A binder for the DUF6508 domain-containing protein from Oscillochloridaceae faced a problem of mixed chemistry. The site, formed largely of loops and a stretch of helix, placed aromatic side chains beside charged ones, and whereas nonpolar rings favor burial, charges are costly to remove from water without a partner.

The target sequence was: MISSPNEISLSQLDALLAFLPIFERPGYSFGEWQTQPGVFPYWSASPETSAFIHALHREGFITPFDWGAWPEEARRYTEGGATALATADLTTLRKLMTSYVRADRFTTGTLASLFQSGQITAVLRRLRQIRDAMGAQDQEGQ

The starting design, an 83-residue minibinder, was: SLYAEIDNNAFAILGGLGNIPAAMMVLVRILKKAKSEEELEELAEYAKARLRERLSRPNYRRIADRLIGAVDDHQEDIIAARQ

Folding the sequences together gives this model.
């Protein structure tokens, strides 16, 4: 395969999944709203939440696409939570996370809400399932 | 012209700050009409300059920076979709 496919390695997935135990801690604080007189409110992510968002870009998980033409699918997965995510493939999870990151630039609080509701944690849980399946396939190929 | 569409269709919707998501989605649709990467760059630079102008008050600095970044992101997304 000469051209680089849009594939993500097991180690790249593991770098993202390293955040899952942190985000699953009961009472974990993803960030805080900052308010000052005369300044629009903004959300200040925790160090680990910020590192995760950075890791999405660093590991190539963010995949540029026409997310503006994908709103009904994004809504379905977001409203359906873990149930809707149960059958999502890797490409779908990448598109979903990309749409969340892009939308957050338009609408302050998008990522804050998705972290707080547990939606991003649910995405990571589904990603773990996919990662584990990929690892099992590799061992069968031995 | 696509410059006139930016002003009349996207930034007219922007009005106050309450319509930011709708205005930015209209802007993205206009940018998708660019016929080349050069025209896309010129339109994106125009849109960012207009955002800086409209959101020049100090209390809007963070939101202006976020929206300018959104234009850059959509430029990247448009280029990727054409590949």
């Amino acid at each position: 395969m000469i051209s680089s496919p849009n594939e993500i390695s097991l180690s790249q997935l593991d770098a993202l999944l390293a955040f899952l135990p942190i985000f699953e801690r009961p009472g974990y604080s993803f960030g805080e709203w900052q308010t000052q007189p005369g300044v629009f409110p903004y959300w200040s992510a925790s160090p680990e939440t910020s590192a995760f968002i950075h890791a999405l870009h660093r590991e190539g998980f963010i995949t540029p696409f026409d997310w503006g033409a994908w709103p009904e699918e994004a809504r379905r997965y977001t409203e359906g939570g873990a149930t809707a995510l149960a059958t999502a493939d890797l490409t779908t999870l990448r598109k979903l996370m990309t749409s969340y990151v892009r939308a957050d630039r338009f609408t302050t609080g998008t990522l804050a809400s998705l972290f707080q509701s547990g939606q991003i944690t649910a995405v990571l849980r589904r990603l773990r399932q996919i990662r584990d399946a990929m690892g099992a396939q590799d061992q069968e190929g031995q | 012209s696509l410059y006139a569409e930016i002003d009349n269709n996207a930034f007219a919707i922007l009005g106050g700050l309450g319509n930011i998501p709708a205005a930015m989605m209209v802007l993205v649709r206009i940018l998708k009409k660019a016929k080349s990467e050069e025209e896309l760059e010129e339109l994106a630079e125009y849109a960012k300059a207009r955002l800086r102008e409209r959101l020049s008050r100090p209390n809007y600095r963070r939101i202006a920076d976020r929206l300018i970044g959104a234009v850059d992101d959509h430029q990247e997304d448009i280029i990727a979709a054409r590949q």

All structures and effects on binding described here were computed, not measured. The starting design could not be placed on the target with confidence, and it served as the running best until a mutant surpassed it.

The first mutant carried A80V in binder helix 4, where Ala80 had no assignable contacts. Where this change was made, predicted affinity slipped. The valine mutant also lacked a reliable pose, so contacts could not explain the decline, and alanine was retained.

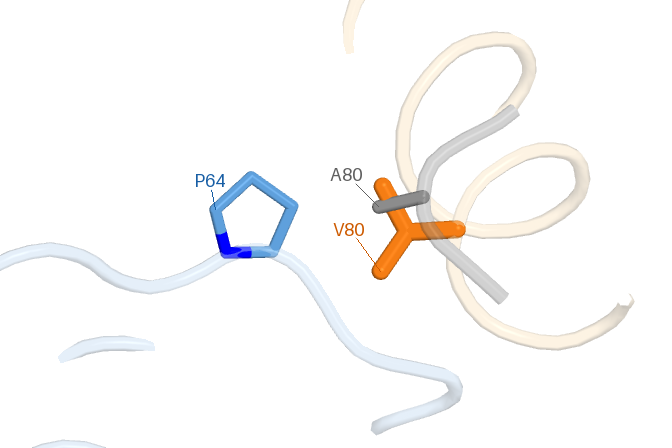
Binder change A80V is shown near target Pro64, with the old side chain in gray, the new one in orange and target residues in blue. The close-ups each come from a single predicted structure, whose polar contacts are dashed; some don't hold up in repeat predictions, and the text doesn't count them.

M24F+R66E altered Met24 in binder helix 2 and Arg66 in helix 4, neither of which had a defined partner. The prediction for this pair was that binding went up, and the mutant became the running best. The binder now adopted a credible pose, with its Phe24 against target Phe106 and its Glu66 in a salt bridge with target Arg105. Aromatic packing and charge pairing could each have helped, but this mutant did not separate them.

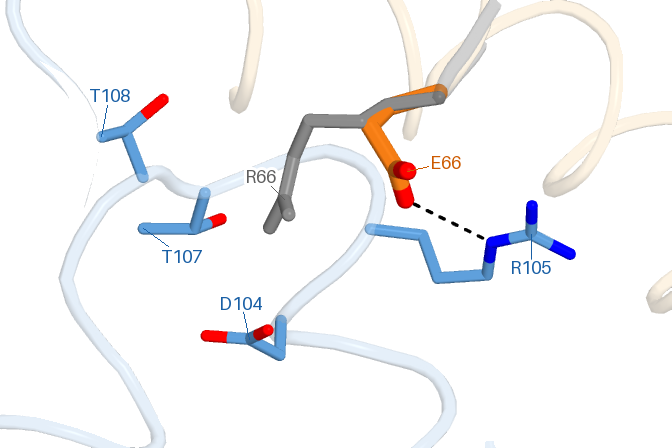
R66E, from M24F+R66E, is shown with target Asp104, Arg105, Thr107 and Thr108.

A80D replaced binder Ala80, which in the new running best rested against target Pro64. Once it was introduced, the modelled interaction weakened sharply. No dependable pose remained, suggesting that a larger, charged side chain was poorly accommodated where a methyl group had met the proline ring.

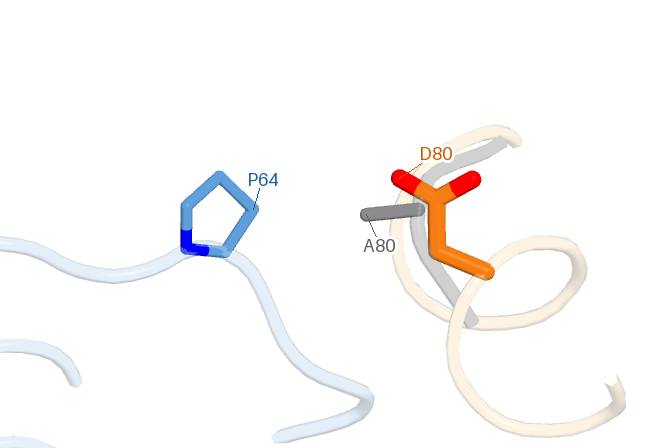
A80D is shown with target Pro64.

K32I, in helix 2, replaced a binder lysine that formed a salt bridge with target Asp66. This change was predicted to worsen binding greatly. The mutant could not be positioned reliably, probably because isoleucine offered neither the reach nor the positive charge needed to pair with the aspartate.

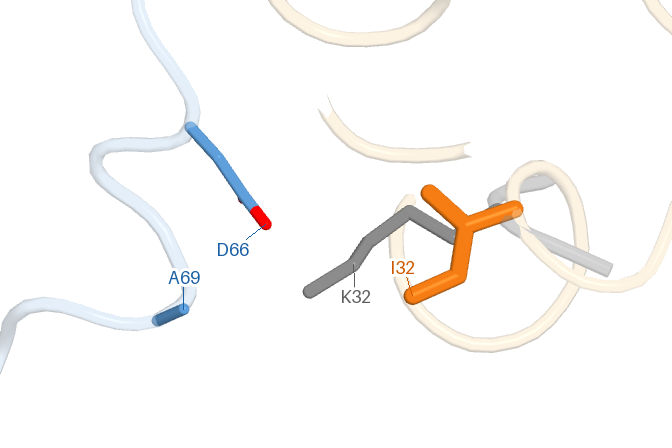
K32I is overlaid on the earlier design's pose, beside target Asp66 and Ala69.

A80E put glutamate in place of the helix 4 alanine that contacted target Pro64. In the calculations, it seemed to diminish affinity severely. The binding mode was again unresolved, so lengthening the acid by one methylene offered no rescue. Together with the valine and aspartate results, this pointed to a preference for a small residue at binder position 80.

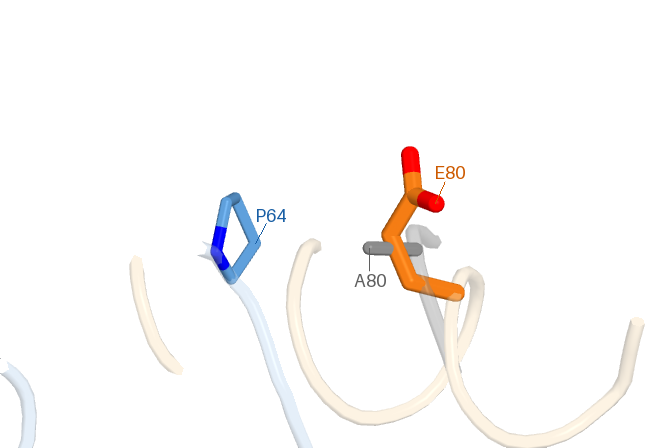
A80E is shown with target Pro64.

G69L added a side chain to binder Gly69 in helix 4, whose backbone was hydrogen-bonded to target Arg105. Where leucine was installed, predicted affinity fell steeply, and no trustworthy complex emerged. Leucine retains the backbone groups needed for such a bond, so the likelier difficulty was that its bulk obstructed the arginine's approach to the helix.

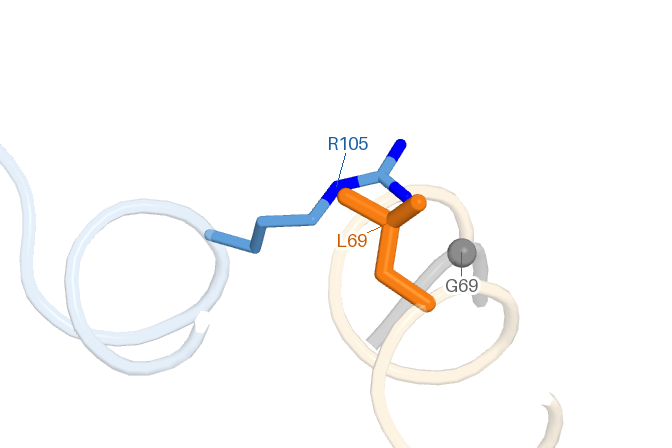
G69L is overlaid on the earlier design's pose, beside target Arg105.

D73A truncated binder Asp73 in helix 4, which lay against target Arg102 and formed salt bridges with both that residue and target Arg105. The computed verdict was that binding went far down. The binder no longer had a defined placement, plausibly because alanine left two neighboring positive charges without the carboxylate they had shared.

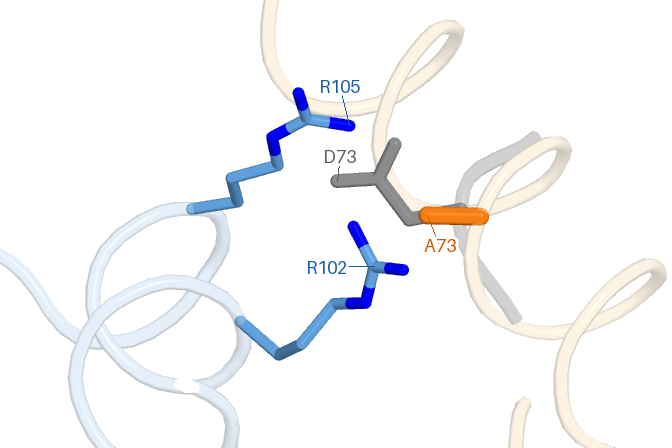
D73A is shown with target Arg102 and Arg105.

E66D shortened binder Glu66, another salt-bridge partner of target Arg105. Once it was introduced, the predicted interaction weakened, and the pose became uncertain. Because the charge was unchanged, the loss may have reflected aspartate's shorter reach or its lower propensity to form a helix.

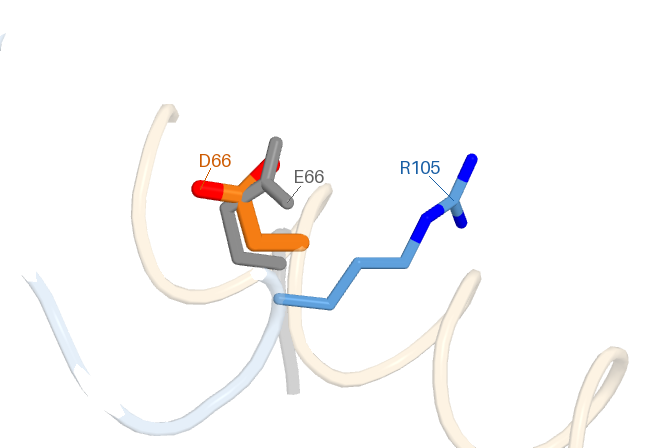
E66D is shown with target Arg105.

I20F enlarged binder Ile20 in helix 2, which only grazed target Phe106. This change was expected to worsen binding considerably. No new contacts could be assigned with confidence. Although an aromatic partner lay nearby, the rigid phenyl ring may not have fitted the space that isoleucine occupied.

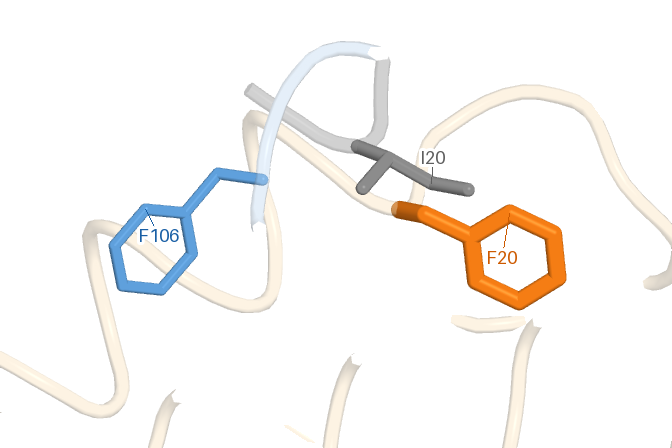
I20F is shown with target Phe106.

V28R replaced binder Val28 in helix 2, which made no consistent contact with the target. It seemed to enhance predicted affinity greatly, and it joined M24F+R66E in the running best. Binder Arg28 formed a salt bridge with target Asp66 and lay against target Gly68, while binder Ile20, Ala70 and His74 all gained packing against target Phe106. The long cationic side chain apparently reached a loop that valine could not, and this added anchor may have seated both helices more closely around the target's ring.

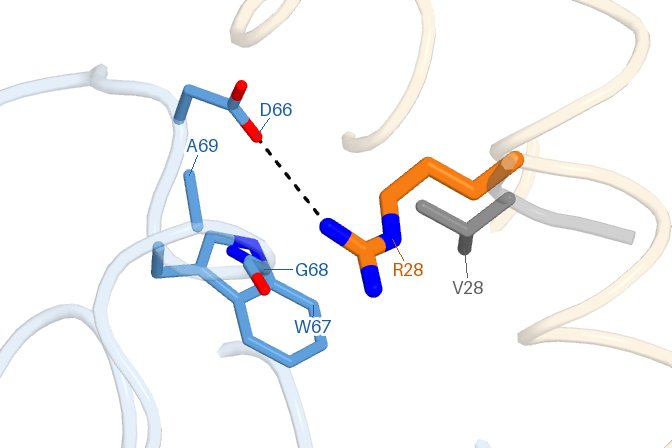
V28R is shown with target Asp66, Trp67, Gly68 and Ala69.

D77L altered binder Asp77 in helix 4, which contacted target Pro64 and Trp67, hydrogen-bonded to that tryptophan and formed a salt bridge with target Arg102. Where this change was made, modelled affinity dropped sharply, and the complex lost its well-defined arrangement. Leucine might have suited the nonpolar rings, but it could replace neither polar interaction, which probably accounted for the loss.

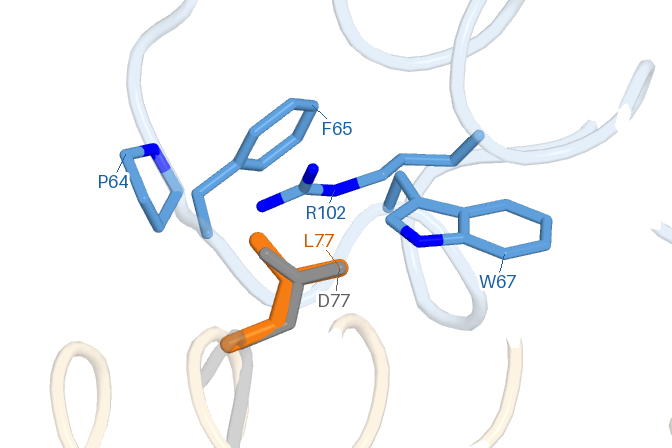
D77L is overlaid on the earlier design's pose, beside target Pro64, Phe65, Trp67 and Arg102.

F24L+R62E changed binder Phe24, which adjoined target Phe106, and binder Arg62 in helix 4, which leaned on target Tyr42. The prediction for the pair was that binding went down heavily. No reliable pose was obtained. Removal of the aromatic ring, reversal of the charge or both could have been responsible.

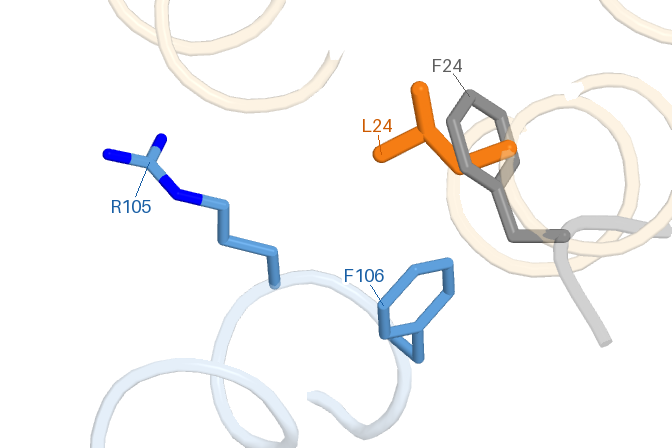
F24L, from F24L+R62E, is shown with target Arg105 and Phe106.

H74F exchanged binder His74 in helix 4, which sat against target Trp67 and Phe106, for phenylalanine. Once it was introduced, the predicted interaction strengthened, and the change was carried into the running best. Binder Phe74 touched the same two residues. The gain therefore probably arose from the character of the contact, since a phenyl ring is cheaper to bury among aromatic side chains than a polar imidazole.

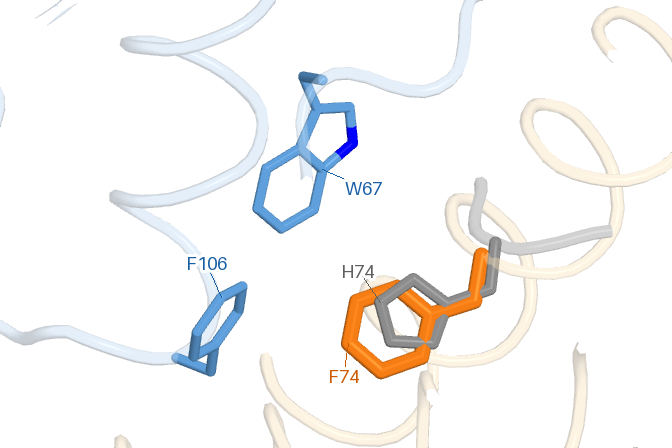
H74F is shown with target Trp67 and Phe106.

E66R restored the starting residue in place of binder Glu66, which was still paired with target Arg105. This change tended to leave computed binding about where it was, and the running best kept glutamate. Binder Arg66 instead formed a salt bridge with target Asp104 and a hydrogen bond to its backbone. A long side chain of either charge could apparently find a partner here, which also hinted that M24F had mattered more in the earlier M24F+R66E pair.

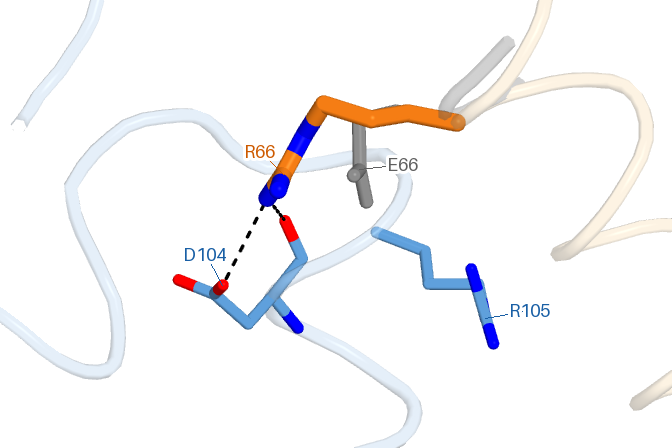
E66R is shown with target Asp104 and Arg105.

A70P+A80L replaced two alanines in binder helix 4, of which Ala70 touched target Phe106 and Ala80 touched target Pro64. The combination seemed to diminish predicted affinity drastically. The mutant had no convincing placement on the target. Proline may have distorted the helix and leucine may have crowded target Pro64, although their effects could not be distinguished.

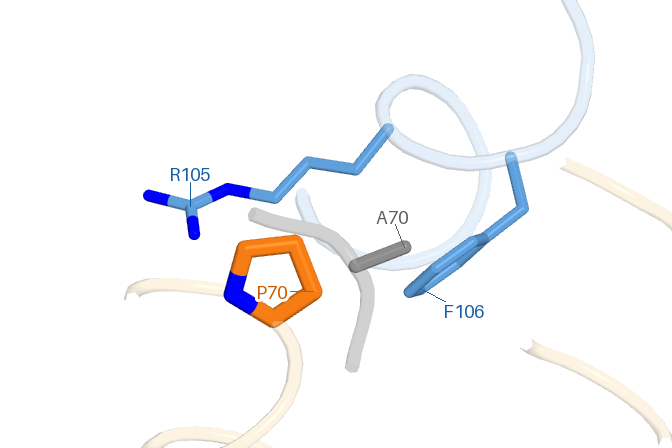
A70P, from A70P+A80L, is shown with target Arg105 and Phe106.

F24L alone removed the helix 2 ring that met target Phe106. Where this single change was made, predicted affinity fell a long way. Binder Leu24 still touched target Phe106, but binder Ile20 lost contact with that ring and binder Met25 separated from target Trp67. Binder Pro21 shifted from target Thr107 to Phe106, and binder Glu66 gained a backbone hydrogen bond with target Arg105. These rearrangements suggested that the larger, flat phenylalanine had held neighboring parts of helix 2 in position as well as making its own contact.

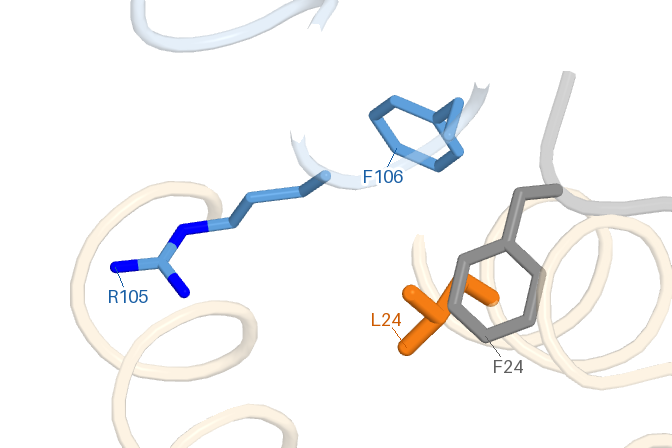
F24L is shown with target Arg105 and Phe106.

E66Y+F74L changed two residues in binder helix 4: Glu66, which paired with target Arg105, and Phe74, which lay against target Trp67 and Phe106. The computed verdict was that binding went sharply down. Binder Tyr66 merely brushed target Trp43 and Arg105, and binder Leu74 had no persistent partner. Binder Arg28 and Asp77 lost their packing with target Trp67, as did binder Ala70 with target Phe106. New contacts from binder Pro21 to target Phe106 and from binder Asp77 to target Phe65 evidently did not compensate. The aromatic cluster appeared to have loosened, but a salt bridge was lost as well, so neither change could be blamed alone.

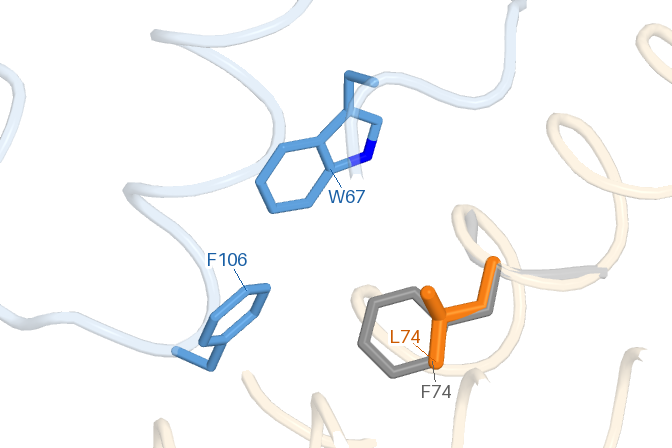
F74L, from E66Y+F74L, is shown with target Trp67 and Phe106.

A81R extended binder Ala81 in helix 4, which made only marginal contact with target Asp66. Once it was introduced, the modelled interaction weakened greatly. Binder Arg81 lay against target Asp66 but formed no salt bridge with it. The contacts did not explain so large a loss, although confining a charge without pairing it may have contributed.

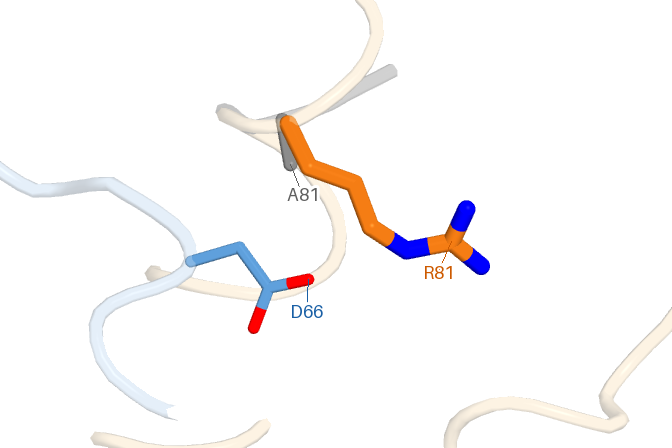
A81R is shown with target Asp66.

The best design overall carried M24F+V28R+R66E+H74F. It had a confidently modelled interface and was predicted to bind far better than the starting design.

Its sequence was: SLYAEIDNNAFAILGGLGNIPAAFMVLRRILKKAKSEEELEELAEYAKARLRERLSRPNYRRIADELIGAVDDFQEDIIAARQ

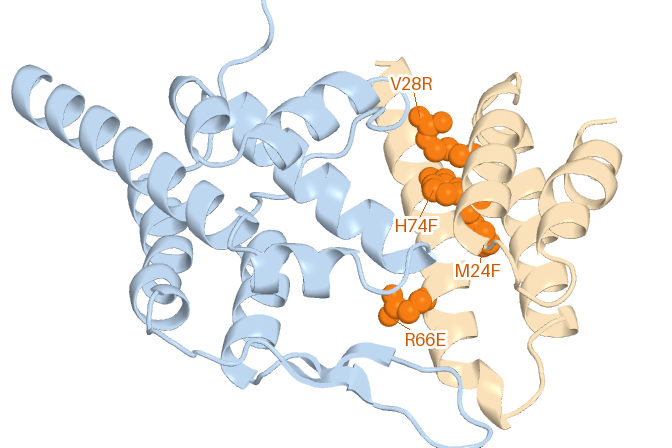
The whole final complex is shown with the target in pale blue, the binder in pale orange and the side chains that differ from the start as orange spheres.

Taken together, the predictions favored a binder whose helices 2 and 4 covered target Trp67 and Phe106 with nonpolar side chains. Phenylalanine was preferred at binder positions 24 and 74, supported by binder Ile20, Met25, Leu67 and Ala70. Around this core, they favored complementary charges: binder Arg28 and Lys32 for target Asp66, binder Asp73 for target Arg102 and Arg105, and binder Asp77 for target Arg102 and a hydrogen bond with target Trp67. Binder position 66 accepted a long charged residue, either glutamate or arginine. Binder Pro21, Asn59, Arg62, Ile63 and Glu76 completed the modelled interface, but their preferences were not tested individually.

The predictions disfavored removing the charges at binder positions 32, 73 and 77, shortening the acid at 66, or exchanging the ring at 24 for leucine. They also disfavored added bulk at several points of close approach, where the binder fared best with isoleucine at 20, glycine at 69 and alanine at 80 and 81.